# Side-chain swaps in a nanobody against peptidyl-tRNA hydrolase

The target was peptidyl-tRNA hydrolase from Rhabditina.

Target sequence: MSTPSSSLVMYIILRRDLISALNWPVGAVATQAAHAATAALWTFREDAETIKYMEDMDNMHKVTLGVDSEAELDAAREKLEKKNLLHRVWVEDGMRVAIALKPYPKNTAKDATRQLKLF

Starting nanobody, numbered sequentially along the chain: QVQLVESGGGSVQAGGSLRLSCAASGKTFILQTMGWFRQAPGKEREGVAALGTTSGRTYYADSVKGRFTVSLDNAKNTVYLQMNSLKPEDTALYYCAASGAVLTLESLKKYAEYWGQGTQVTVSA

This is the structural model for those sequences.
């Protein structure tokens, strides 16, 4: 057992332009993060880190990072792919709107997401 | 919500070529990874090739590198597997697989959400 469940985190990347340019209500935008996180947990449900993360539901740490366009979201996705970090893309209204990584140790995903700011 | 239909299988002599097609229908815009697997009688299903539908990044099993090419036609929502220099050991039922997650060939085997019915490829000596 190399990683305690309390050190596992899900990084979410979410488009700020849904609010600023498309005028989505904040509740609808928050729901996109929920969609992405739920889809990632379900997709990767047989992964050992996902199982460990979900076994400690009082400590389901998540970090939501922001980008300002679909193009920026796609650039973040490409960086995650190059680093072999498992993630799920959420599509709403024909647009890619959010990304959620599976649960990883905090430092594992940090280098791929360090350039992004909190949403 | 996504259906995958393979075609293009058949019989060919060793050294020949075939092109497999996997037509995706339904909510295809959600897909991020598509790939090809194969299973010969009495053997485990194995990964052949995969492609990121947005990134274009490709993955190949060592046994097919240099002989097979995976590609995507976004306009037709169709993934192709061009198989050249075919060998009898390439004989198998070939399956298309897909996911809304961004995966490698290895992780697609475990996490694919959608599978086709398969198309038979038979390579005679």
């Amino acid at each position: 057992m190399s990683t305690p469940s309390s050190s596992l985190v899900m990084y979410i990347i979410l488009r700020r332009d849904l609010i600023s340019a498309l005028n989505w209500p904040v509740g609808a935008v928050a729901t996109q993060a929920a969609h992405a996180a739920t889809a990632a947990l379900w997709t990767f449900r047989e992964d050992a880190e996902t199982i460990k993360y979900m076994e400690d539901m009082d400590n389901m740490h998540k970090v939501t990072l922001g980008v300002d366009s679909e193009a920026e979201l796609d650039a973040a996705r490409e960086k995650l792919e190059k680093k072999n970090l498992l993630h799920r893309v959420w599509v709403e209204d024909g647009m890619r709107v959010a990304i959620a990584l599976k649960p990883y140790p905090k430092n594992t995903a940090k280098d791929a997401t360090r350039q992004l700011k909190l949403f | 919500q996504v259906q995958l239909v393979e075609s293009g299988g058949g019989s060919v002599q060793a050294g020949g070529s075939l092109r497999l097609s996997c037509a995706a229908s339904g909510k295809t815009f959600i897909l991020q990874t598509m790939g090809w697997f194969r299973q010969a009688p009495g053997k485990e299903r194995e990964g052949v090739a995969a492609l990121g539908t947005t990134s274009g990044r490709t993955y190949y099993a060592d046994s097919v590198k240099g002989r097979f090419t995976v590609s995507l036609d976004n306009a037709k929502n169709t993934v192709y597997l061009q198989m050249n220099s075919l060998k009898p050991e390439d004989t198998a039922l070939y399956y298309c697989a897909a996911s809304g997650a961004v995966l490698t060939l290895e992780s697609l085997k475990k996490y694919a959400e959608y599978w086709g019915q398969g198309t038979q490829v038979t390579v005679s000596a």

All structures and binding outcomes here were computed, and none was measured.

## 1. I30S+Q32F+T104P

The I30S+Q32F+T104P variant was predicted to bind more tightly than the starting nanobody. In CDR1, Gln32 had rested against target Val89, whereas Phe32 also reached Val91 and Arg96. Binder Ser30 and Pro104 only grazed the target, like their predecessors, and binder Arg57 gained contact with target Lys82. An aromatic ring covering hydrophobic valines plausibly helped, though no swap was tested alone. This variant became the working design.

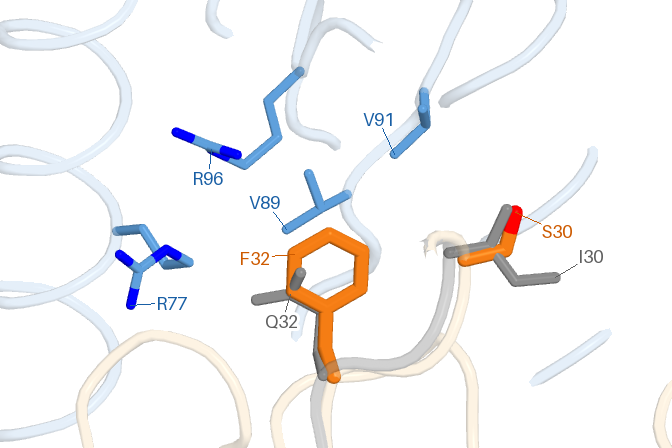
Q32F and I30S, with old side chains gray, new ones orange, and target Arg77, Val89, Val91 and Arg96 blue. The close-ups each come from a single predicted structure, whose polar contacts are dashed; a bond that most other predictions lack is treated as absent in the text.

## 2. T54D+A101H+Y111E

The T54D+A101H+Y111E variant was a far weaker predicted binder than the working design. Binder Thr54 had touched target Arg77, while Ala101 and Tyr111 in CDR3 had lain against target Phe44, the tyrosine also meeting Leu86. The variant could not be placed reliably, so its contacts were unknown. Histidine may have crowded this hydrophobic patch, or glutamate brought unwelcome charge. The swaps were dropped.

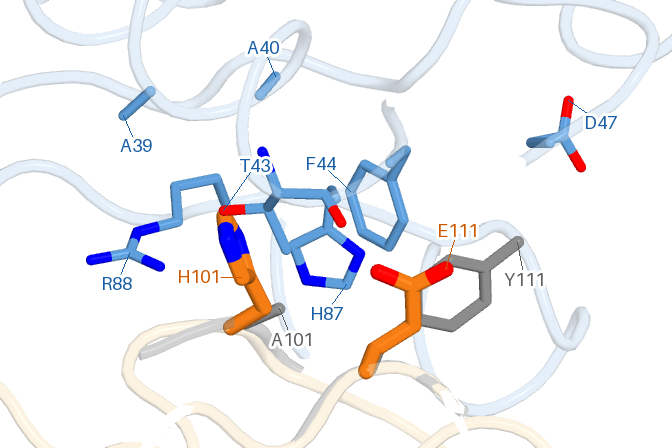
A101H and Y111E, overlaid on the earlier design's pose, near target Thr43, Phe44 and Asp47.

## 3. T54L+S99T+E106L

Against the target, T54L+S99T+E106L made for a better predicted binder. In CDR2, Leu54 kept threonine's contact with target Arg77 and added Arg96, perhaps because a longer nonpolar side chain can lie along the carbon stems of arginines. Binder Thr99 newly brushed target Thr43 and Arg88, while binder position 106 still made no lasting contact. Although binder Leu103 lost its packing against target Phe44, all three swaps entered the working design.

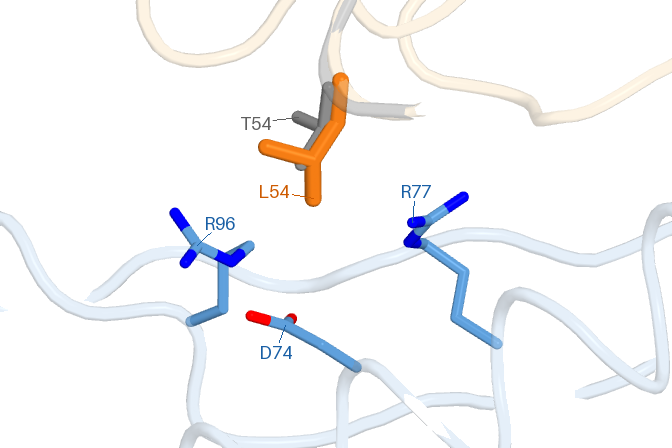
T54L beside target Asp74, Arg77 and Arg96.

## 4. G52L+G100D

Of the working design and the G52L+G100D variant, the better predicted binder was the variant. Both glycines had scarcely reached the target. Now binder Leu52 leaned on target Glu81, and binder Asp100 formed a salt bridge with target Arg88, replacing the one from binder Glu113.

Binder Arg57 also gained a salt bridge to Glu81, and binder Tyr111 settled against target Leu86, while binder Phe32 and Val102 let go of target Arg96 and Arg77, respectively. Filling space and pairing charges probably outweighed those losses. Both swaps were carried forward.

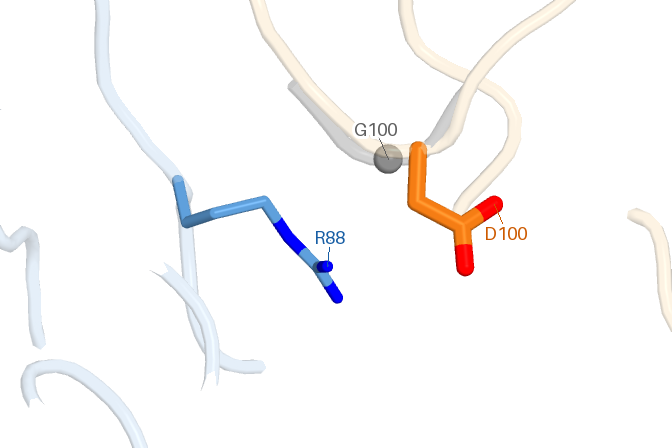
G100D beside target Arg88.

## 5. L54I+R57T+E113G

In the modelled complex, L54I+R57T+E113G bound far less favorably than the working design. Binder Ile54 retained target Arg77 but missed Arg96. Binder Thr57, short and neutral, gave up arginine's salt bridge to target Glu81 and its contact with Lys82. Binder Glu113 had been marginal to the interface, so the CDR2 losses seemed the likelier cause. None of the swaps was kept.

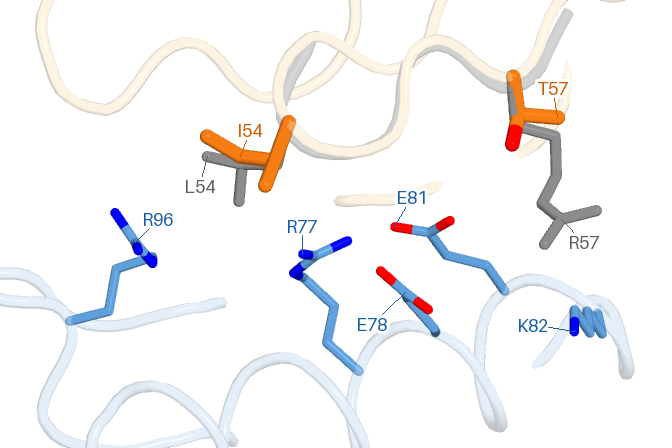
L54I and R57T with target Arg77, Glu81, Lys82 and Arg96.

## 6. L52H+A101V+K110R

The L52H+A101V+K110R variant was predicted to bind much less tightly and was set aside. Binder Leu52 had contacted target Glu81, binder Ala101 had met target Phe44, and binder Lys110 had hydrogen-bonded to the backbone of target Glu46. No dependable arrangement emerged after the swaps. As with histidine earlier, valine may have been too bulky for the alanine's place.

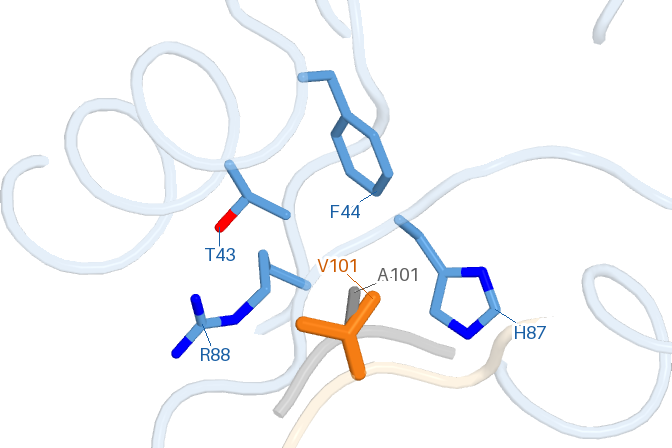
A101V among target Thr43, Phe44, His87 and Arg88.

## 7. L54Q+L103M+S107V

The L54Q+L103M+S107V variant was a weaker predicted binder than the working design. Binder Gln54 held target Arg77 but lost Arg96. Binder Met103 gained packing against target Phe44, and binder Val107 stayed on target Leu86.

Neighboring contacts shifted both ways: binder Phe32 regained target Arg96, while binder Tyr111 left Leu86 and moved its hydrogen bond to the backbone of target Asp47. These mixed changes offered no clear explanation, and the working design stood.

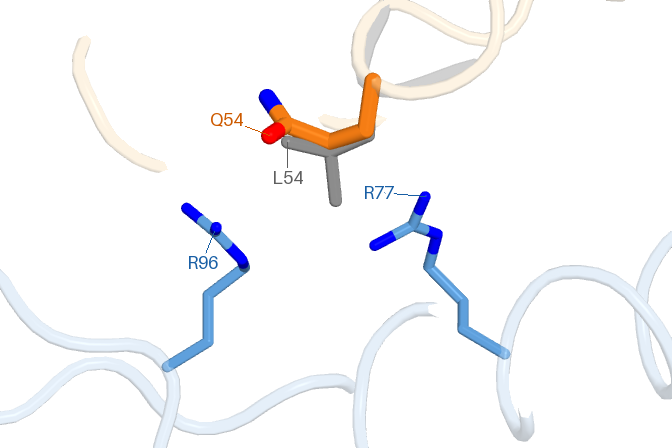
L54Q with target Arg77 and Arg96.

## 8. F32E+V102S+L105S

Against the target, F32E+V102S+L105S made for a far worse predicted binder and was discarded. Binder Glu32 formed a salt bridge with target Arg77, but lost Val91 and sat near the like-charged Glu81. Binder Ser102 kept the backbone hydrogen bond to target His87 but lost valine's packing against Glu81, which also lost its bridge to binder Arg57. Binder position 105 stayed out of contact. The new charge pair, even with added contacts from binder Phe29, apparently could not repay these costs.

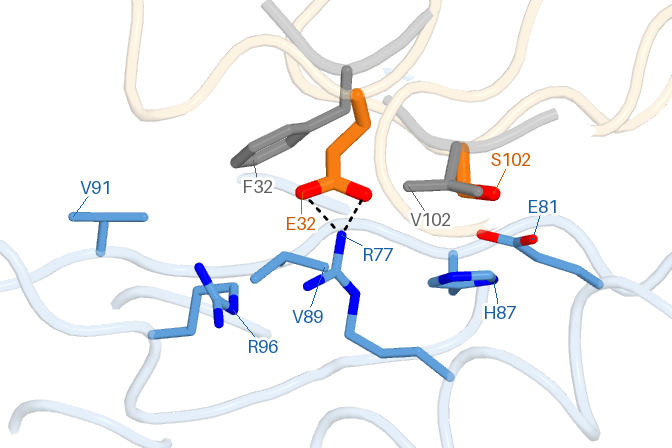
V102S and F32E with target Arg77, Glu81, His87, Val89 and Val91.

## 9. R57K+Y59F+Y111I

Of the working design and R57K+Y59F+Y111I, the better predicted binder was by far the working design. The variant had no trustworthy placement. Binder Tyr59 had been peripheral, but binder Arg57 had bridged to target Glu81, and binder Tyr111 had covered target Phe44 and Leu86 while hydrogen-bonding to Asp47. Lysine preserves charge and isoleucine hydrophobicity, so the exact shapes and hydrogen-bonding groups may have mattered.

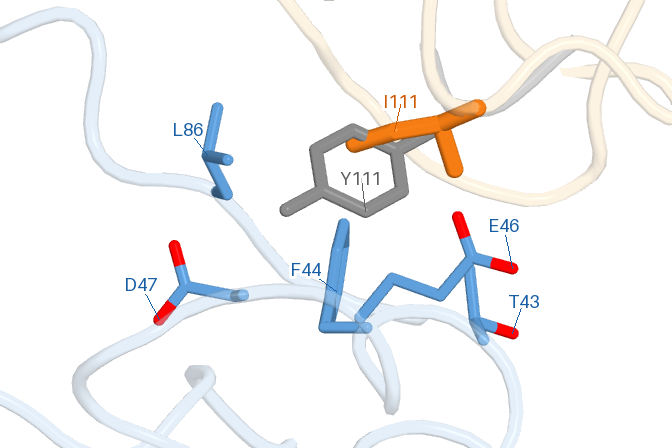
Y111I, overlaid on the earlier design's pose, near target Phe44, Asp47 and Leu86.

## 10. S55T+E113I

In the calculations, S55T+E113I bound far less favorably than the working design and was not kept. Binder Ser55 had hydrogen-bonded to target Glu81, whereas binder Glu113 had only skimmed target Thr43 and Arg88. Threonine retains a hydroxyl, and no reliable complex showed what had changed, so the contacts did not explain so large a drop.

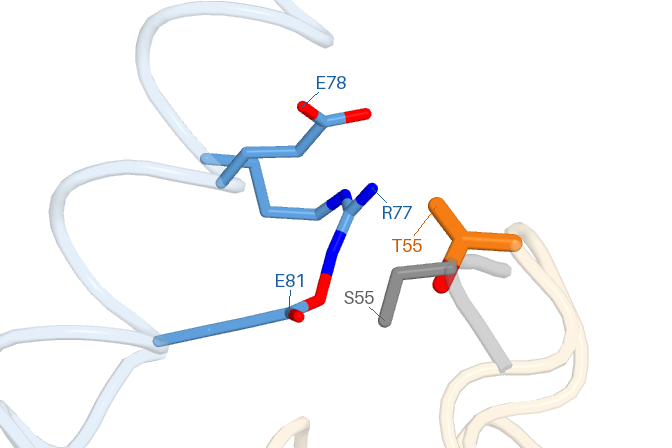
S55T near target Arg77, Glu78 and Glu81.

## 11. D100P+V102S+L105S

The D100P+V102S+L105S variant was predicted to bind much less tightly and was rejected. Binder Pro100 touched target Arg88 without pairing its charge, a role that returned to binder Glu113. Binder Ser102 added hydrogen bonds to target Glu81 and His87 but lost packing against Glu81, and binder Ser105 made no steady contact. Binder Leu54, Arg57 and Ser107 also lost packing. New hydrogen bonds may have gained little because they replace bonds to water.

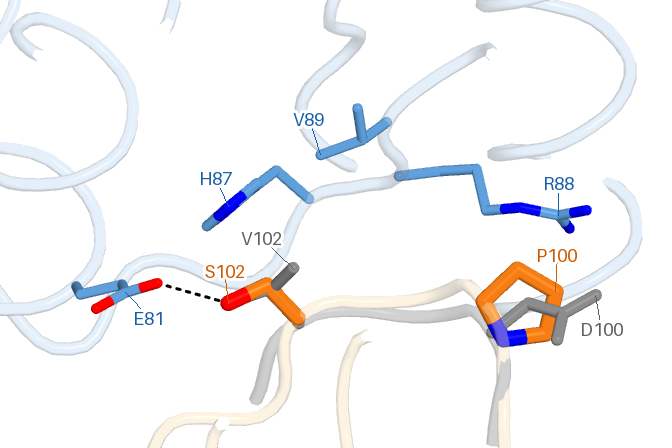
V102S and D100P with target Glu81, His87, Arg88 and Val89.

## 12. F29Y+P104N+L105V

The F29Y+P104N+L105V variant was a much weaker predicted binder, leaving the working design unchanged. Binder Tyr29 still met target Val91, and binder Val105 remained unengaged, but binder Asn104 only brushed target Asn84, where proline had packed. Binder Arg57 lost packing against target Glu81 and Lys82, and binder Lys110 lost its hydrogen bond to target Glu46. Proline restricts the backbone, so its removal may have loosened CDR3.

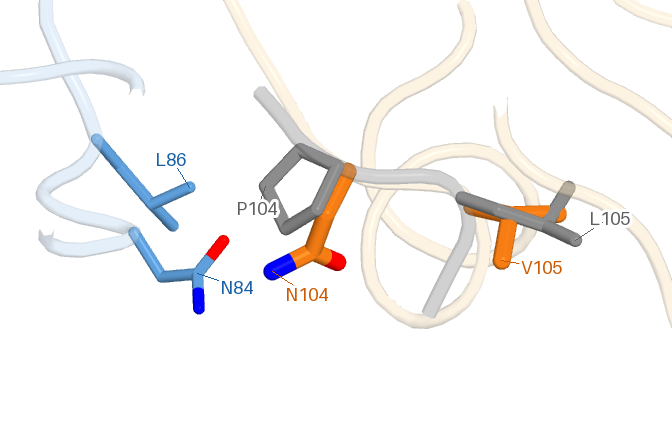
P104N and L105V near target Asn84 and Leu86.

## 13. F29Y+F32E+L54T

Against the target, F29Y+F32E+L54T made for a worse predicted binder and was dropped. Binder Tyr29 kept target Val91, while binder Glu32 again traded that valine for a salt bridge with target Arg77. Binder Thr54 fell short of target Arg96. Elsewhere, binder Glu113 regained its bridge to target Arg88, and binder Tyr111 lost its bond to target Asp47. Added charge pairs again seemed a poor exchange for nonpolar coverage.

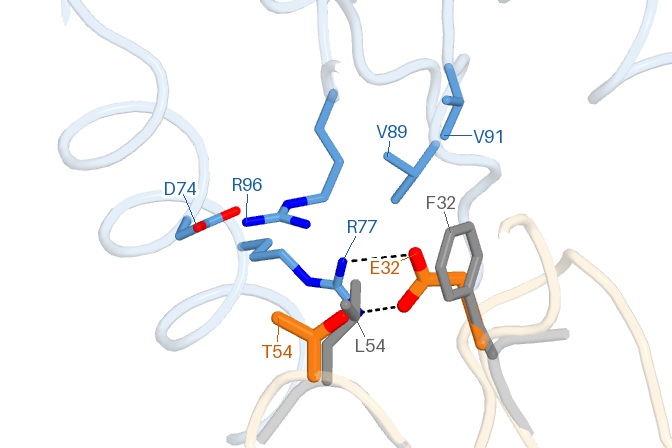
F32E and L54T with target Arg77, Val89, Val91 and Arg96.

## 14. D100W+A101W

Between the working design and D100W+A101W, the predictions strongly preferred the working design. The swaps removed the binder's acidic partner for target Arg88 and replaced the small alanine beside target Phe44. The variant's position on the target was uncertain, but adjacent tryptophans probably demanded more room than the site offered.

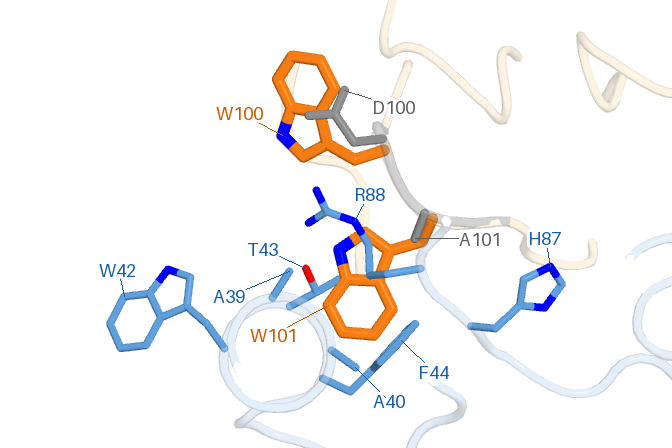
A101W and D100W, overlaid on the earlier design's pose, near target Thr43, Phe44 and Arg88.

## 15. S55R+S107L+Y111H

As modelled, S55R+S107L+Y111H bound far less favorably and was set aside. Binder Ser55 had bonded to target Glu81, and binder Ser107 and Tyr111 had shared target Leu86. No convincing binding geometry remained. Enlarging the serines may have caused crowding, even with arginine's charge suiting Glu81, or histidine may have failed to span target Phe44 and Asp47 as tyrosine had.

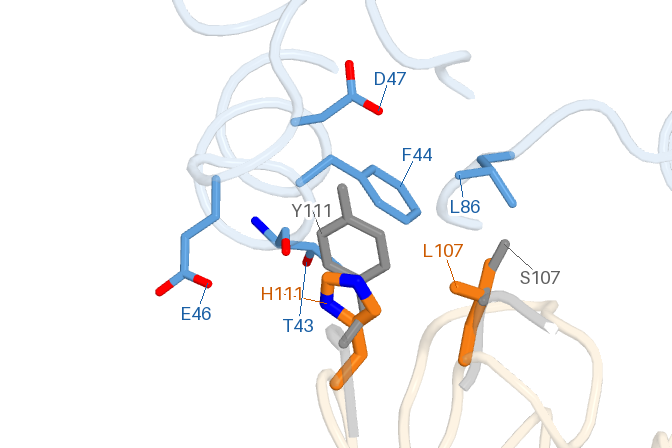
Y111H and S107L with target Phe44, Asp47 and Leu86.

## 16. R57D+L103M

The R57D+L103M variant was predicted to bind far less tightly and was discarded. It could not be positioned with confidence. Binder Leu103 had made only glancing contacts, and methionine there had been compatible with a defined complex in variant 7. Suspicion therefore fell on binder Asp57, which put a negative charge where arginine had paired with target Glu81.

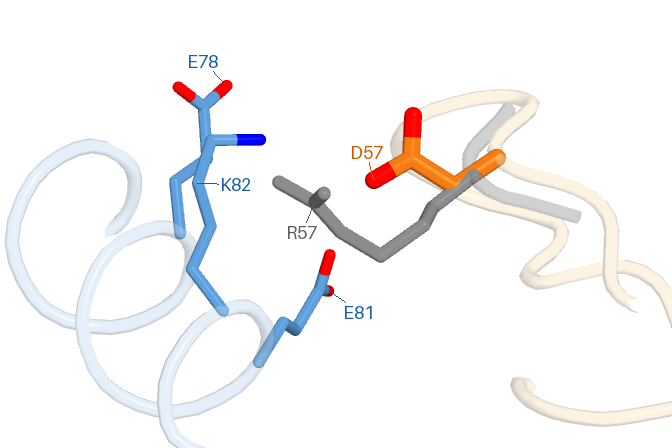
R57D near target Glu78, Glu81 and Lys82.

## 17. L52N+R57T+Y111R

The L52N+R57T+Y111R variant was a far weaker predicted binder and was not adopted. Binder Leu52 and Arg57 had both engaged target Glu81, and binder Tyr111 had covered target Phe44 and Leu86. The new contacts could not be established, but the swaps plausibly undermined the CDR2 and CDR3 footholds at once.

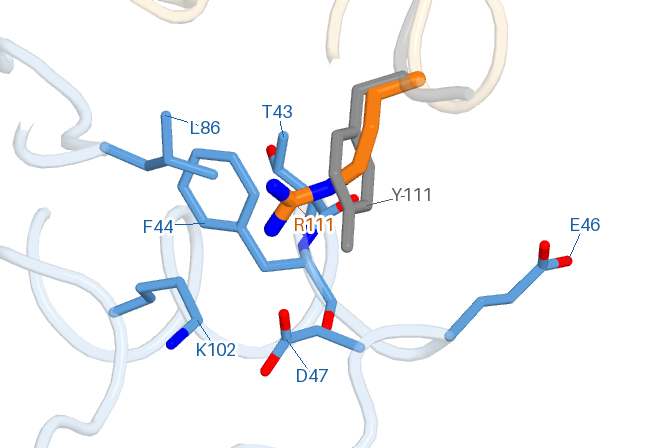
Y111R, overlaid on the earlier design's pose, near target Phe44, Glu46, Asp47 and Leu86.

## 18. L54G+V102T+S107K

Against the target, L54G+V102T+S107K made for a much worse predicted binder and was rejected. Glycine removed the side chain that had spanned target Arg77 and Arg96. Threonine added polarity where valine had met target Glu81 and His87, and lysine added length and charge where serine had met target Leu86. Without a credible model of the complex, any of these could have been responsible.

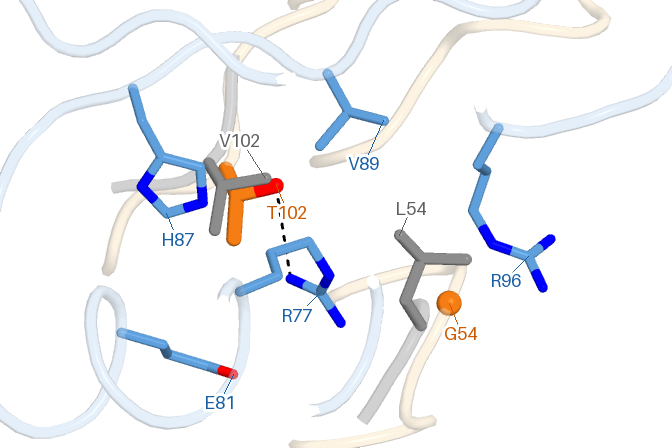
V102T and L54G with target Arg77, Glu81, His87 and Arg96.

## The final design and what the target favored

Variant 4 was the best overall, carrying I30S+Q32F+G52L+T54L+S99T+G100D+T104P+E106L. It was predicted to bind far better than the starting nanobody, with a confidently modelled interface.

Final sequence: QVQLVESGGGSVQAGGSLRLSCAASGKTFSLFTMGWFRQAPGKEREGVAALLTLSGRTYYADSVKGRFTVSLDNAKNTVYLQMNSLKPEDTALYYCAATDAVLPLLSLKKYAEYWGQGTQVTVSA

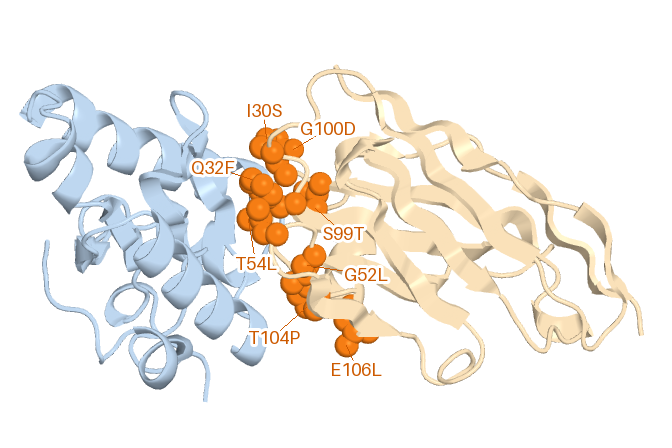
The final complex, with the target pale blue, the binder pale orange and side chains that differ from the start as orange spheres.

Because swaps always came in groups, preferences at single positions remained inferences. In the binder's CDR1, the predictions favored phenylalanines at 29 and 32 over the target's Val89 and Val91 patch. In CDR2, they favored Leu54 reaching across target Arg77 and Arg96. Target Glu81 was best surrounded by packing from binder Leu52, a hydrogen bond from Ser55 and a salt bridge from Arg57.

In CDR3, they favored acidic Asp100 against target Arg88, small Ala101 against target Phe44, and nonpolar Val102 with its backbone bonded to target His87. Binder Pro104, Ser107 and Lys110 met target Asn84, Leu86 and Glu46, respectively. Binder Tyr111 supplied both a ring for target Phe44 and Leu86 and a hydrogen bond to Asp47.

The predictions disfavored variants that enlarged binder Ala101, replaced Ser55, Arg57 or Tyr111, or made binder positions 32, 54 or 102 polar. Extra salt bridges and hydrogen bonds did not rescue variants that gave up this nonpolar packing.